Q: The target is an HMA domain-containing protein from Rhodobacterales.

Target sequence: MKTLMIFSVPKMTCGHCISAIEKGIKAKGPSAVIATDLDLYLVTVQSTLEQAAVRQTIVDAGYDASVA

Starting nanobody: EVQLVESGGGLVEAGGSLRLSCVASGLTSPRVVMAWFRQVPGQEREFVSHIYWRFGITYYADSVKGRFTISRDNAKNAMYLQMNELKPDDTAVYYCAAEENVTQITEGEEDYRFWGQGTQVTVSS

Structure prediction before any mutation:
């Protein structure tokens, strides 16, 4: 079962940031659907991955993340 | 006040198609998910499909995947369910549901606070 998850990532300000985050998530869950919002600084992930694991992946990519 | 109004239900022969509509008002969050559920009397509501409004990210229950398509029209604040290749087992009351300020959404009806009145879909053999 896939879960839709939304995270606040306030320091995600550019395309390079987005690419790093997407790459990290796809490495752990290749079937994940990812959308990013540079206006609201939100990362949306639809995946079978756990919410905590997705958050940690964003953090590991270098960007603070919280549940939105 | 959030209001959801479904329309488009009716009687259709097996193999036919119907398009359901849900017009929403009062939703103010940028993080909105809208969904379709269906219910046969005496059973719990069954998840059909959802759409994350901002990016159009969709998800479908296995029983309808490939036959049903959820979509949105942002200008009309409307969500649609195009139902093709209808089967008698699709007979149910179809409900529009919505949730705002979303942080996580699964297939559970408990994830949604706002519900429409329902529209009956009957598929004859």
């Amino acid at each position: 079962m896939k879960t839709l998850m939304i995270f606040s990532v306030p320091k995600m300000t550019c395309g390079h940031c987005i690419s790093a985050i997407e790459k990290g998530i796809k490495a752990k869950g290749p079937s994940a659907v990812i959308a990013t919002d540079l206006d609201l600084y939100l990362v949306t992930v639809q995946s079978t991955l756990e919410q905590a694991a997705v958050r940690q992946t964003i953090v590991d990519a270098g960007y603070d993340a919280s549940v939105a | 006040e959030v209001q959801l109004v479904e329309s488009g239900g009716g009687l259709v022969e097996a193999g036919g198609s119907l398009r359901l509509s849900c017009v929403a008002s009062g939703l103010t969050s940028p993080r909105v998910v809208m969904a379709w559920f269906r219910q046969v009397p005496g059973q719990e509501r069954e998840f059909v499909s959802h759409i994350y409004w901002r990016f159009g990210i969709t998800y479908y229950a296995d029983s309808v995947k490939g036959r049903f398509t959820i979509s949105r029209d942002n200008a009309k604040n409307a969500m649609y369910l195009q139902m093709n290749e209808l089967k008698p087992d699709d007979t149910a009351v179809y409900y529009c549901a919505a949730e705002e300020n979303v942080t996580q959404i699964t297939e559970g009806e408990e994830d949604y606070r706002f519900w429409g009145q329902g529209t009956q879909v009957t598929v004859s053999s």

A: All structures and binding effects here are predictions, and none of these binders has been made or tested.

Q: With each chain numbered sequentially, the nanobody's V33 in CDR1 only grazes target L4. What does V33->T do?

A: Predicted binding is sharply reduced, and the mutant has no reliable placement on the target. So slight a contact hardly explains that; valine may help support the binding loops.

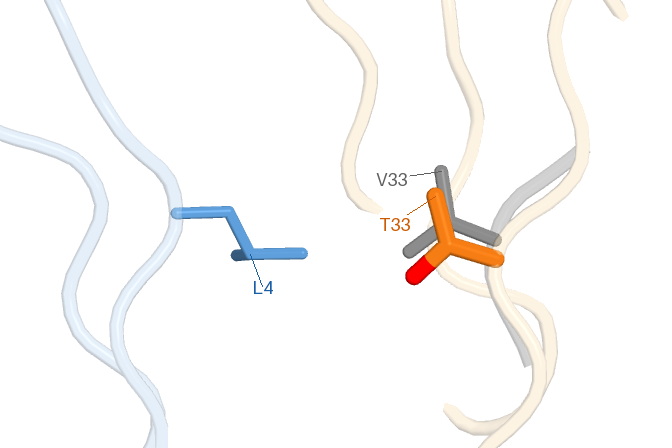
V33->T near target L4, with the old side chain gray, the new one orange and target residues blue. The close-ups each come from a single predicted structure, whose polar contacts are dashed; only those that persist from model to model count as bonds in the text.

Q: F55 in CDR2 rests on target A35, T36 and D37, and V102 in CDR3 on target I6. How about F55->L with V102->T?

A: The pair is predicted to destabilize the complex. L55 keeps the same partners, but T102 hardly reaches I6, and binder R31 loses it. A polar group may suit that hydrophobic spot poorly, though neither substitution is isolated.

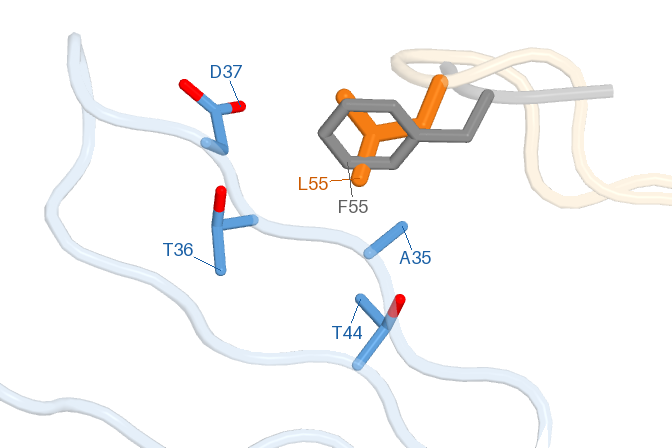
F55->L beside target A35, T36, D37 and T44.

Q: T106 in CDR3 lies against target M1. What follows from T106->S?

A: Predicted binding is improved, and this mutant becomes the parent. S106 hydrogen-bonds to the target's K2 backbone and touches T3, while binder I105 gains packing on target L4. Shedding a methyl group probably lets the loop settle closer.

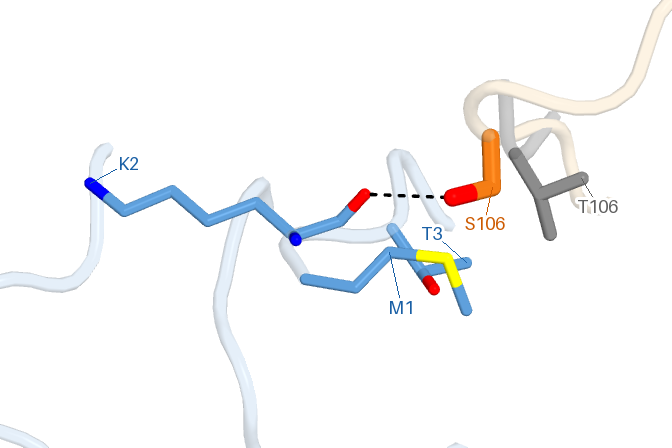
T106->S with target M1, K2 and T3.

Q: I57 in CDR2 contacts target V33 and Q46. And I57->H?

A: It is predicted to destabilize the complex severely, leaving no dependable pose. A polar ring is probably a poor substitute for an aliphatic chain against the target's valine.

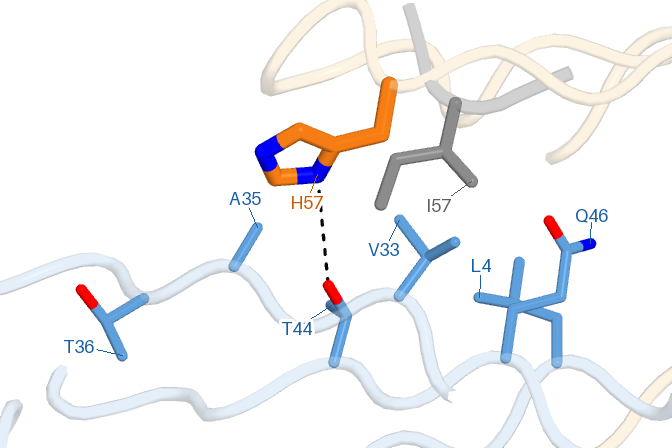
I57->H among target L4, V33, A35, T44 and Q46.

Q: In the parent, Y59 of CDR2 leans on target K2 and hydrogen-bonds to its backbone. What about Y59->G?

A: Predicted binding falls steeply, with no convincing arrangement of the two chains. Glycine offers nothing to lay against the lysine and may also loosen the binder's strand.

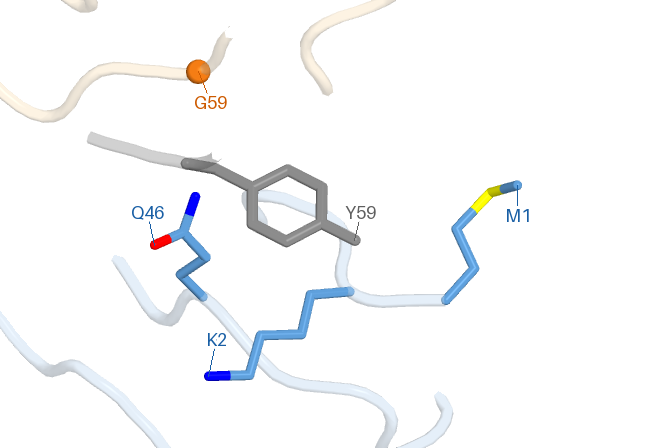
Y59->G near target M1, K2 and Q46.

Q: R31 in CDR1 touches target I6, L42 and A68. How does R31->I fare?

A: Predicted binding is greatly reduced, and the binder's position becomes uncertain. Although those partners are hydrophobic, isoleucine may be too short to span them as arginine does.

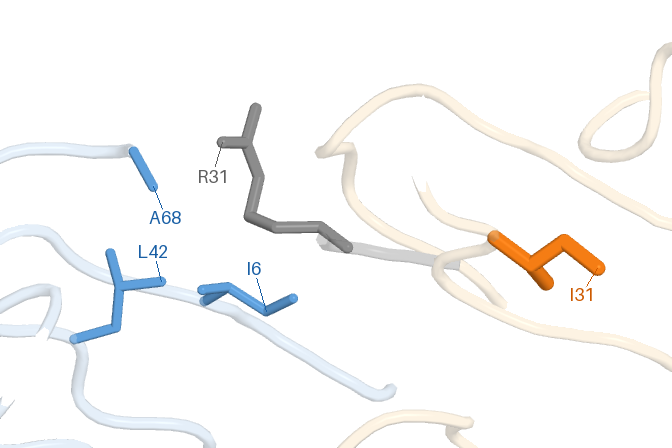
R31->I laid onto the parent's pose, with target I6, L42 and A68.

Q: Back at binder F55, over target A35, T36 and D37, what does F55->M give?

A: Predicted binding is essentially unchanged, so the parent stays. M55 covers A35 and D37 without T36. A flexible hydrophobic chain seems able to stand in for the ring.

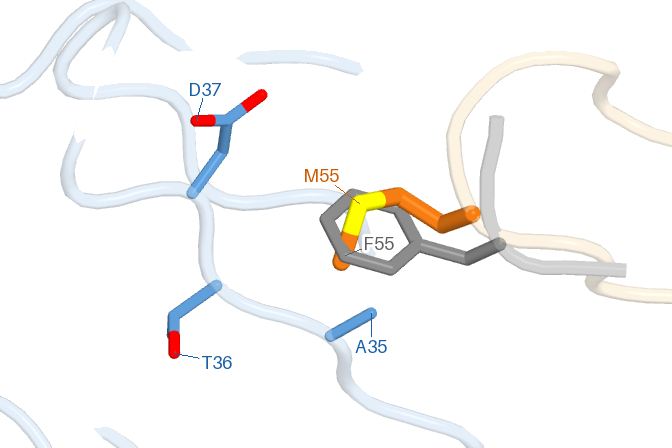
F55->M against target A35, T36 and D37.

Q: Binder T58 makes a backbone hydrogen bond to target Q46. Suppose T58->R comes with F55->I, replacing that same ring.

A: Together they are predicted to destabilize the complex strongly. I55 retains only A35, R58 scarcely meets Q46, and binder S106 loses its bond to target K2. Thinner contact along CDR2 is a plausible cause, but either substitution could be responsible.

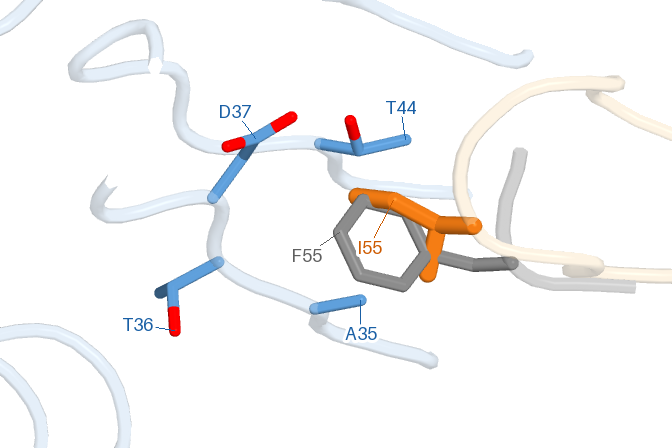
F55->I with target A35, T36, D37 and T44.

Q: T103 in CDR3 pairs backbone to backbone with target I6 and rests on V67 and A68. What happens with T103->S?

A: This is predicted to stabilize the complex, and it is carried forward. S103 keeps the I6 pairing and trades the packing for a hydrogen bond to the A68 backbone. The smaller side chain may turn its hydroxyl more freely toward the target's end.

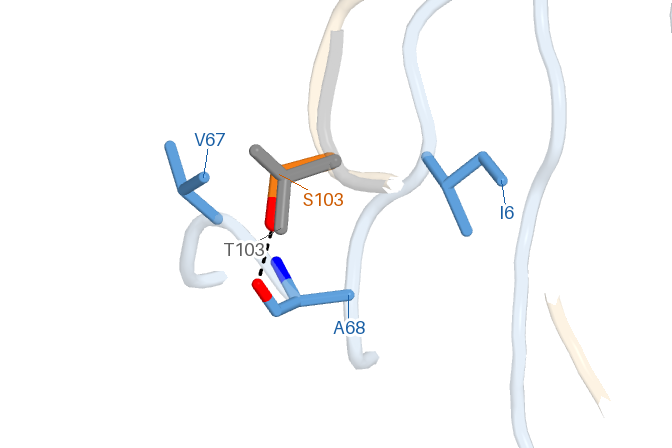
T103->S beside target I6, V67 and A68.

Q: Binder T58 still bonds to target Q46, and E107 in CDR3 lies on target M1. What of T58->H plus E107->L?

A: Predicted binding is reduced. H58 preserves the backbone bond, but L107 only brushes target K2, and binder S106 lets go of K2 and T3. A looser hold on the target's N-terminus may contribute, though the two substitutions cannot be separated.

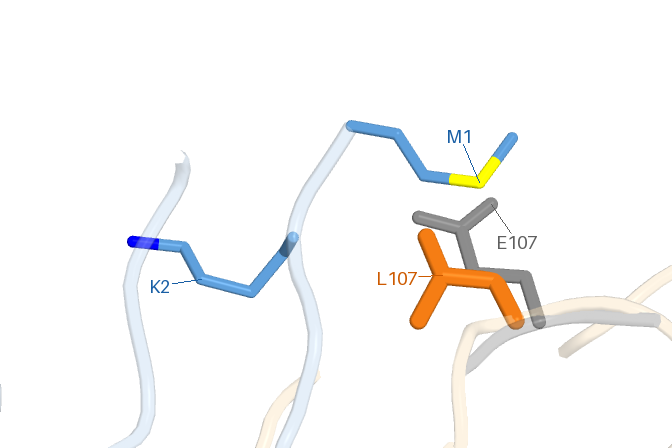
E107->L near target M1 and K2.

Q: R54 in CDR2 forms a salt bridge with target D37 and also packs against it and L40. What does R54->E do?

A: There is a large drop in predicted binding, and no trustworthy pose. Glutamate presumably replaces attraction with repulsion near the target's D37 and D39.

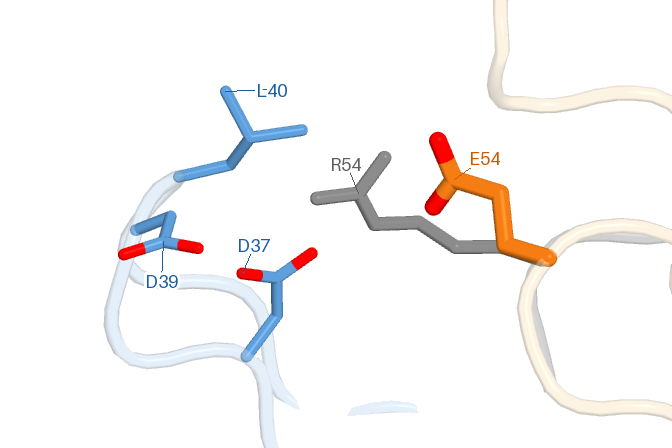
R54->E laid onto the parent's pose, with target D37, D39 and L40.

Q: And R54->S with F55->R, changing both binder residues that meet target D37?

A: Predicted binding is much reduced. S54 makes no lasting contact, while R55 touches target A35 and hydrogen-bonds to the T36 backbone. An arginine one position along apparently does not restore the salt bridge, and the ring is gone too.

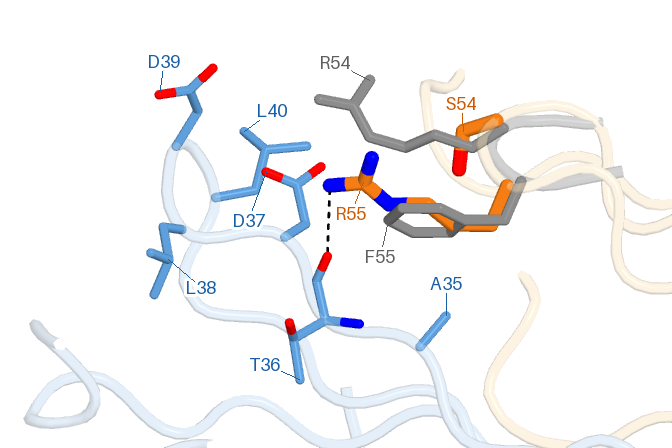
R54->S and F55->R along target residues A35 to L40.

Q: Binder Y59 and S106 both bond to the target's K2 backbone; Y59 also packs on K2 and Q46, and S106 on T3. How do Y59->Q and S106->V fare together?

A: They are predicted to destabilize the complex substantially. Q59 keeps the bond but loses the packing, V106 keeps only T3, and binder H50 loses its hydrogen bond to target Q46. Lost packing at 59 or renewed branching at 106 could each matter.

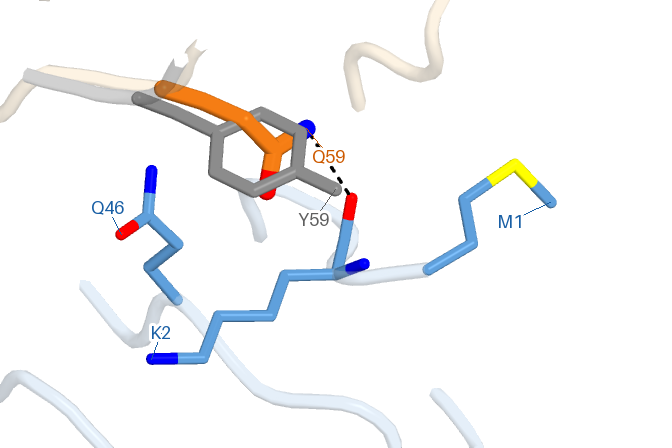
Y59->Q with target M1, K2 and Q46.

Q: What about E107->V alone, where the binder meets target M1?

A: Predicted binding stays about the same, and the parent is retained. V107 still touches M1, so the charge seems dispensable. Binder H50 and T58 lose their bonds to target Q46, perhaps offset by new packing of binder I57 on L4 and Y59 on M1.

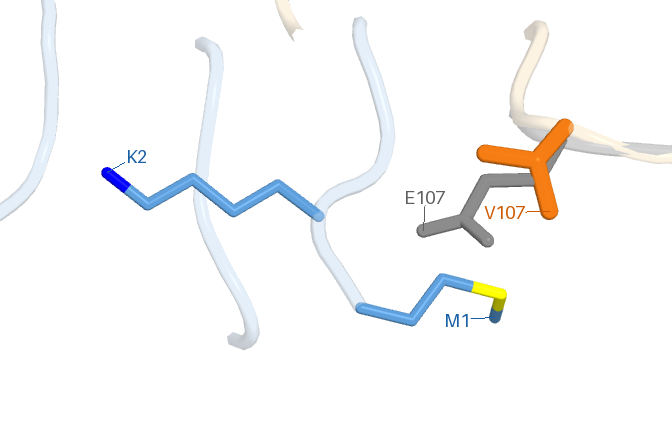
E107->V beside target M1 and K2.

Q: In CDR3, S103 bonds to the backbones of target I6 and A68, while I105 pairs with target L4 and packs on it. What comes of S103->R with I105->L?

A: Predicted binding is heavily reduced, and no credible complex emerges. Arginine may crowd the target's end, or leucine, which favors strands less than isoleucine does, may upset the pairing.

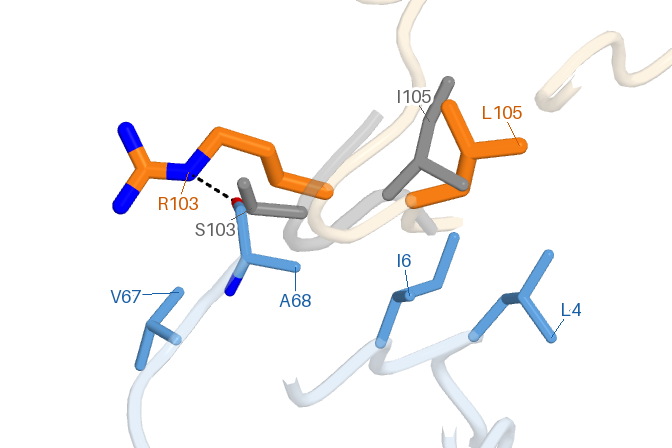
S103->R and I105->L with target L4, I6, V67 and A68.

Q: Binder R54 still contacts target D37 and L40. What does R54->I give?

A: A major destabilization is predicted, with no well-defined pose. Isoleucine might suit L40, but it offers the aspartate neither a charge nor a hydrogen bond.

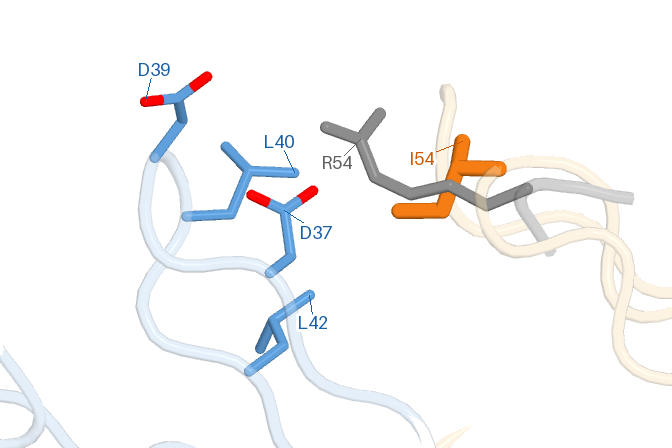
R54->I near target D37, D39, L40 and L42.

Q: Binder Y59 contacts target K2 and Q46, and E107 touches target M1. How about Y59->L with E107->Q?

A: Predicted binding is improved, making this the new parent. L59 packs on K2 without a hydrogen bond, while Q107 keeps M1 and bonds to the K2 backbone. Binder S106 gives up its K2 and T3 contacts. The pair seems to divide tyrosine's packing and bonding roles between them, so neither gets sole credit.

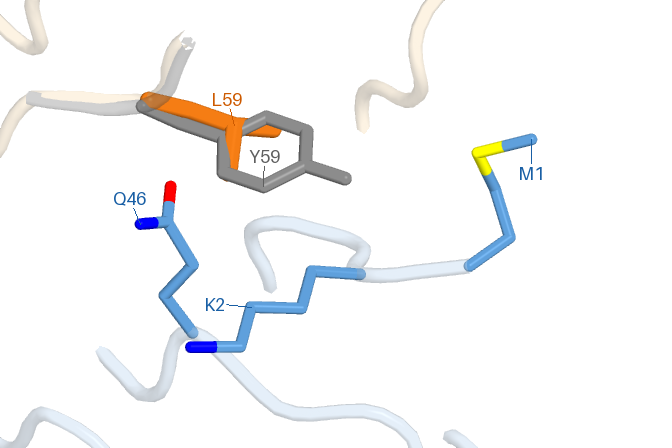
Y59->L with target M1, K2 and Q46.

Q: Y52 in CDR2 covers target L4, I6 and T44. What is the effect of Y52->S?

A: It is predicted to destabilize the complex. S52 just skims L4, and CDR3 loses its S103 bond to target A68 and its Q104 bond to target Q51. Serine probably leaves a gap over this largely hydrophobic strand surface.

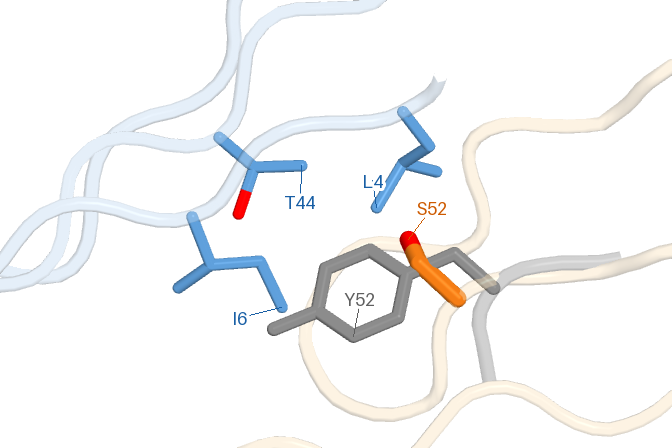
Y52->S over target L4, I6 and T44.

Q: And R54->Y, at the binder residue that salt-bridges target D37 and touches L40?

A: Predicted binding is reduced. Y54 packs on D37 and hydrogen-bonds to it, but neither it nor binder P30 now touches L40. A neutral hydrogen bond seems to replace the salt bridge only in part.

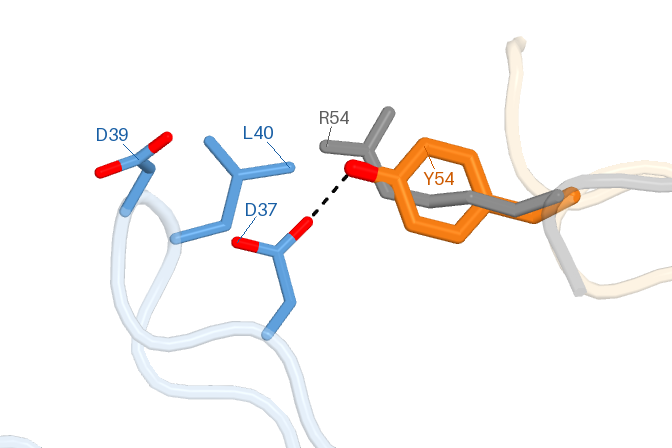
R54->Y beside target D37, D39 and L40.

Q: Which design comes out best overall?

A: The one carrying Y59->L, T103->S, T106->S and E107->Q. Its predicted binding is greatly improved over the start, and its interface is modelled with confidence.

Final nanobody: EVQLVESGGGLVEAGGSLRLSCVASGLTSPRVVMAWFRQVPGQEREFVSHIYWRFGITLYADSVKGRFTISRDNAKNAMYLQMNELKPDDTAVYYCAAEENVSQISQGEEDYRFWGQGTQVTVSS

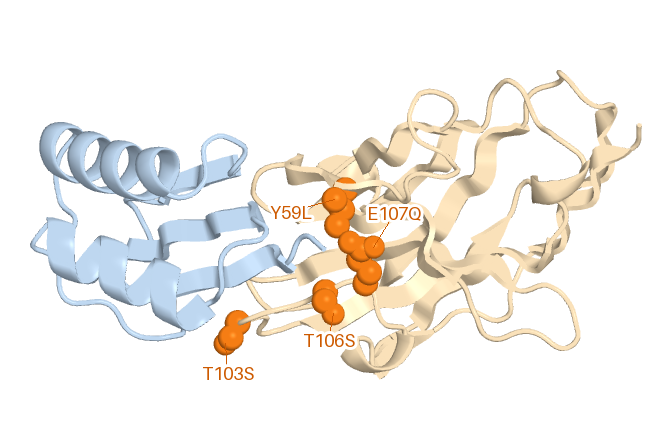
The whole final complex, with the target pale blue, the binder pale orange and side chains that differ from the start as orange spheres.

Q: What does this target want from a binder?

A: The predictions favor a CDR3 that pairs with the target's first strand, binder 103 with I6 and 105 with L4. Serine does better than threonine at 103 and 106, and Q104 bonds to target Q51. At the target's K2, they favor leucine at 59 for packing together with glutamine at 107 for a backbone hydrogen bond.

Across the target's sheet, they favor long or hydrophobic side chains: R31 over I6, L42 and A68, Y52 over L4, I6 and T44, I57 against V33, and phenylalanine or methionine at 55 over A35. Arginine at 54, facing target D37, beats every alternative tried.

They disfavor removing or reversing that charge, putting serine at 52 or glycine at 59, shortening R31, and making binder I57 or V33 more polar.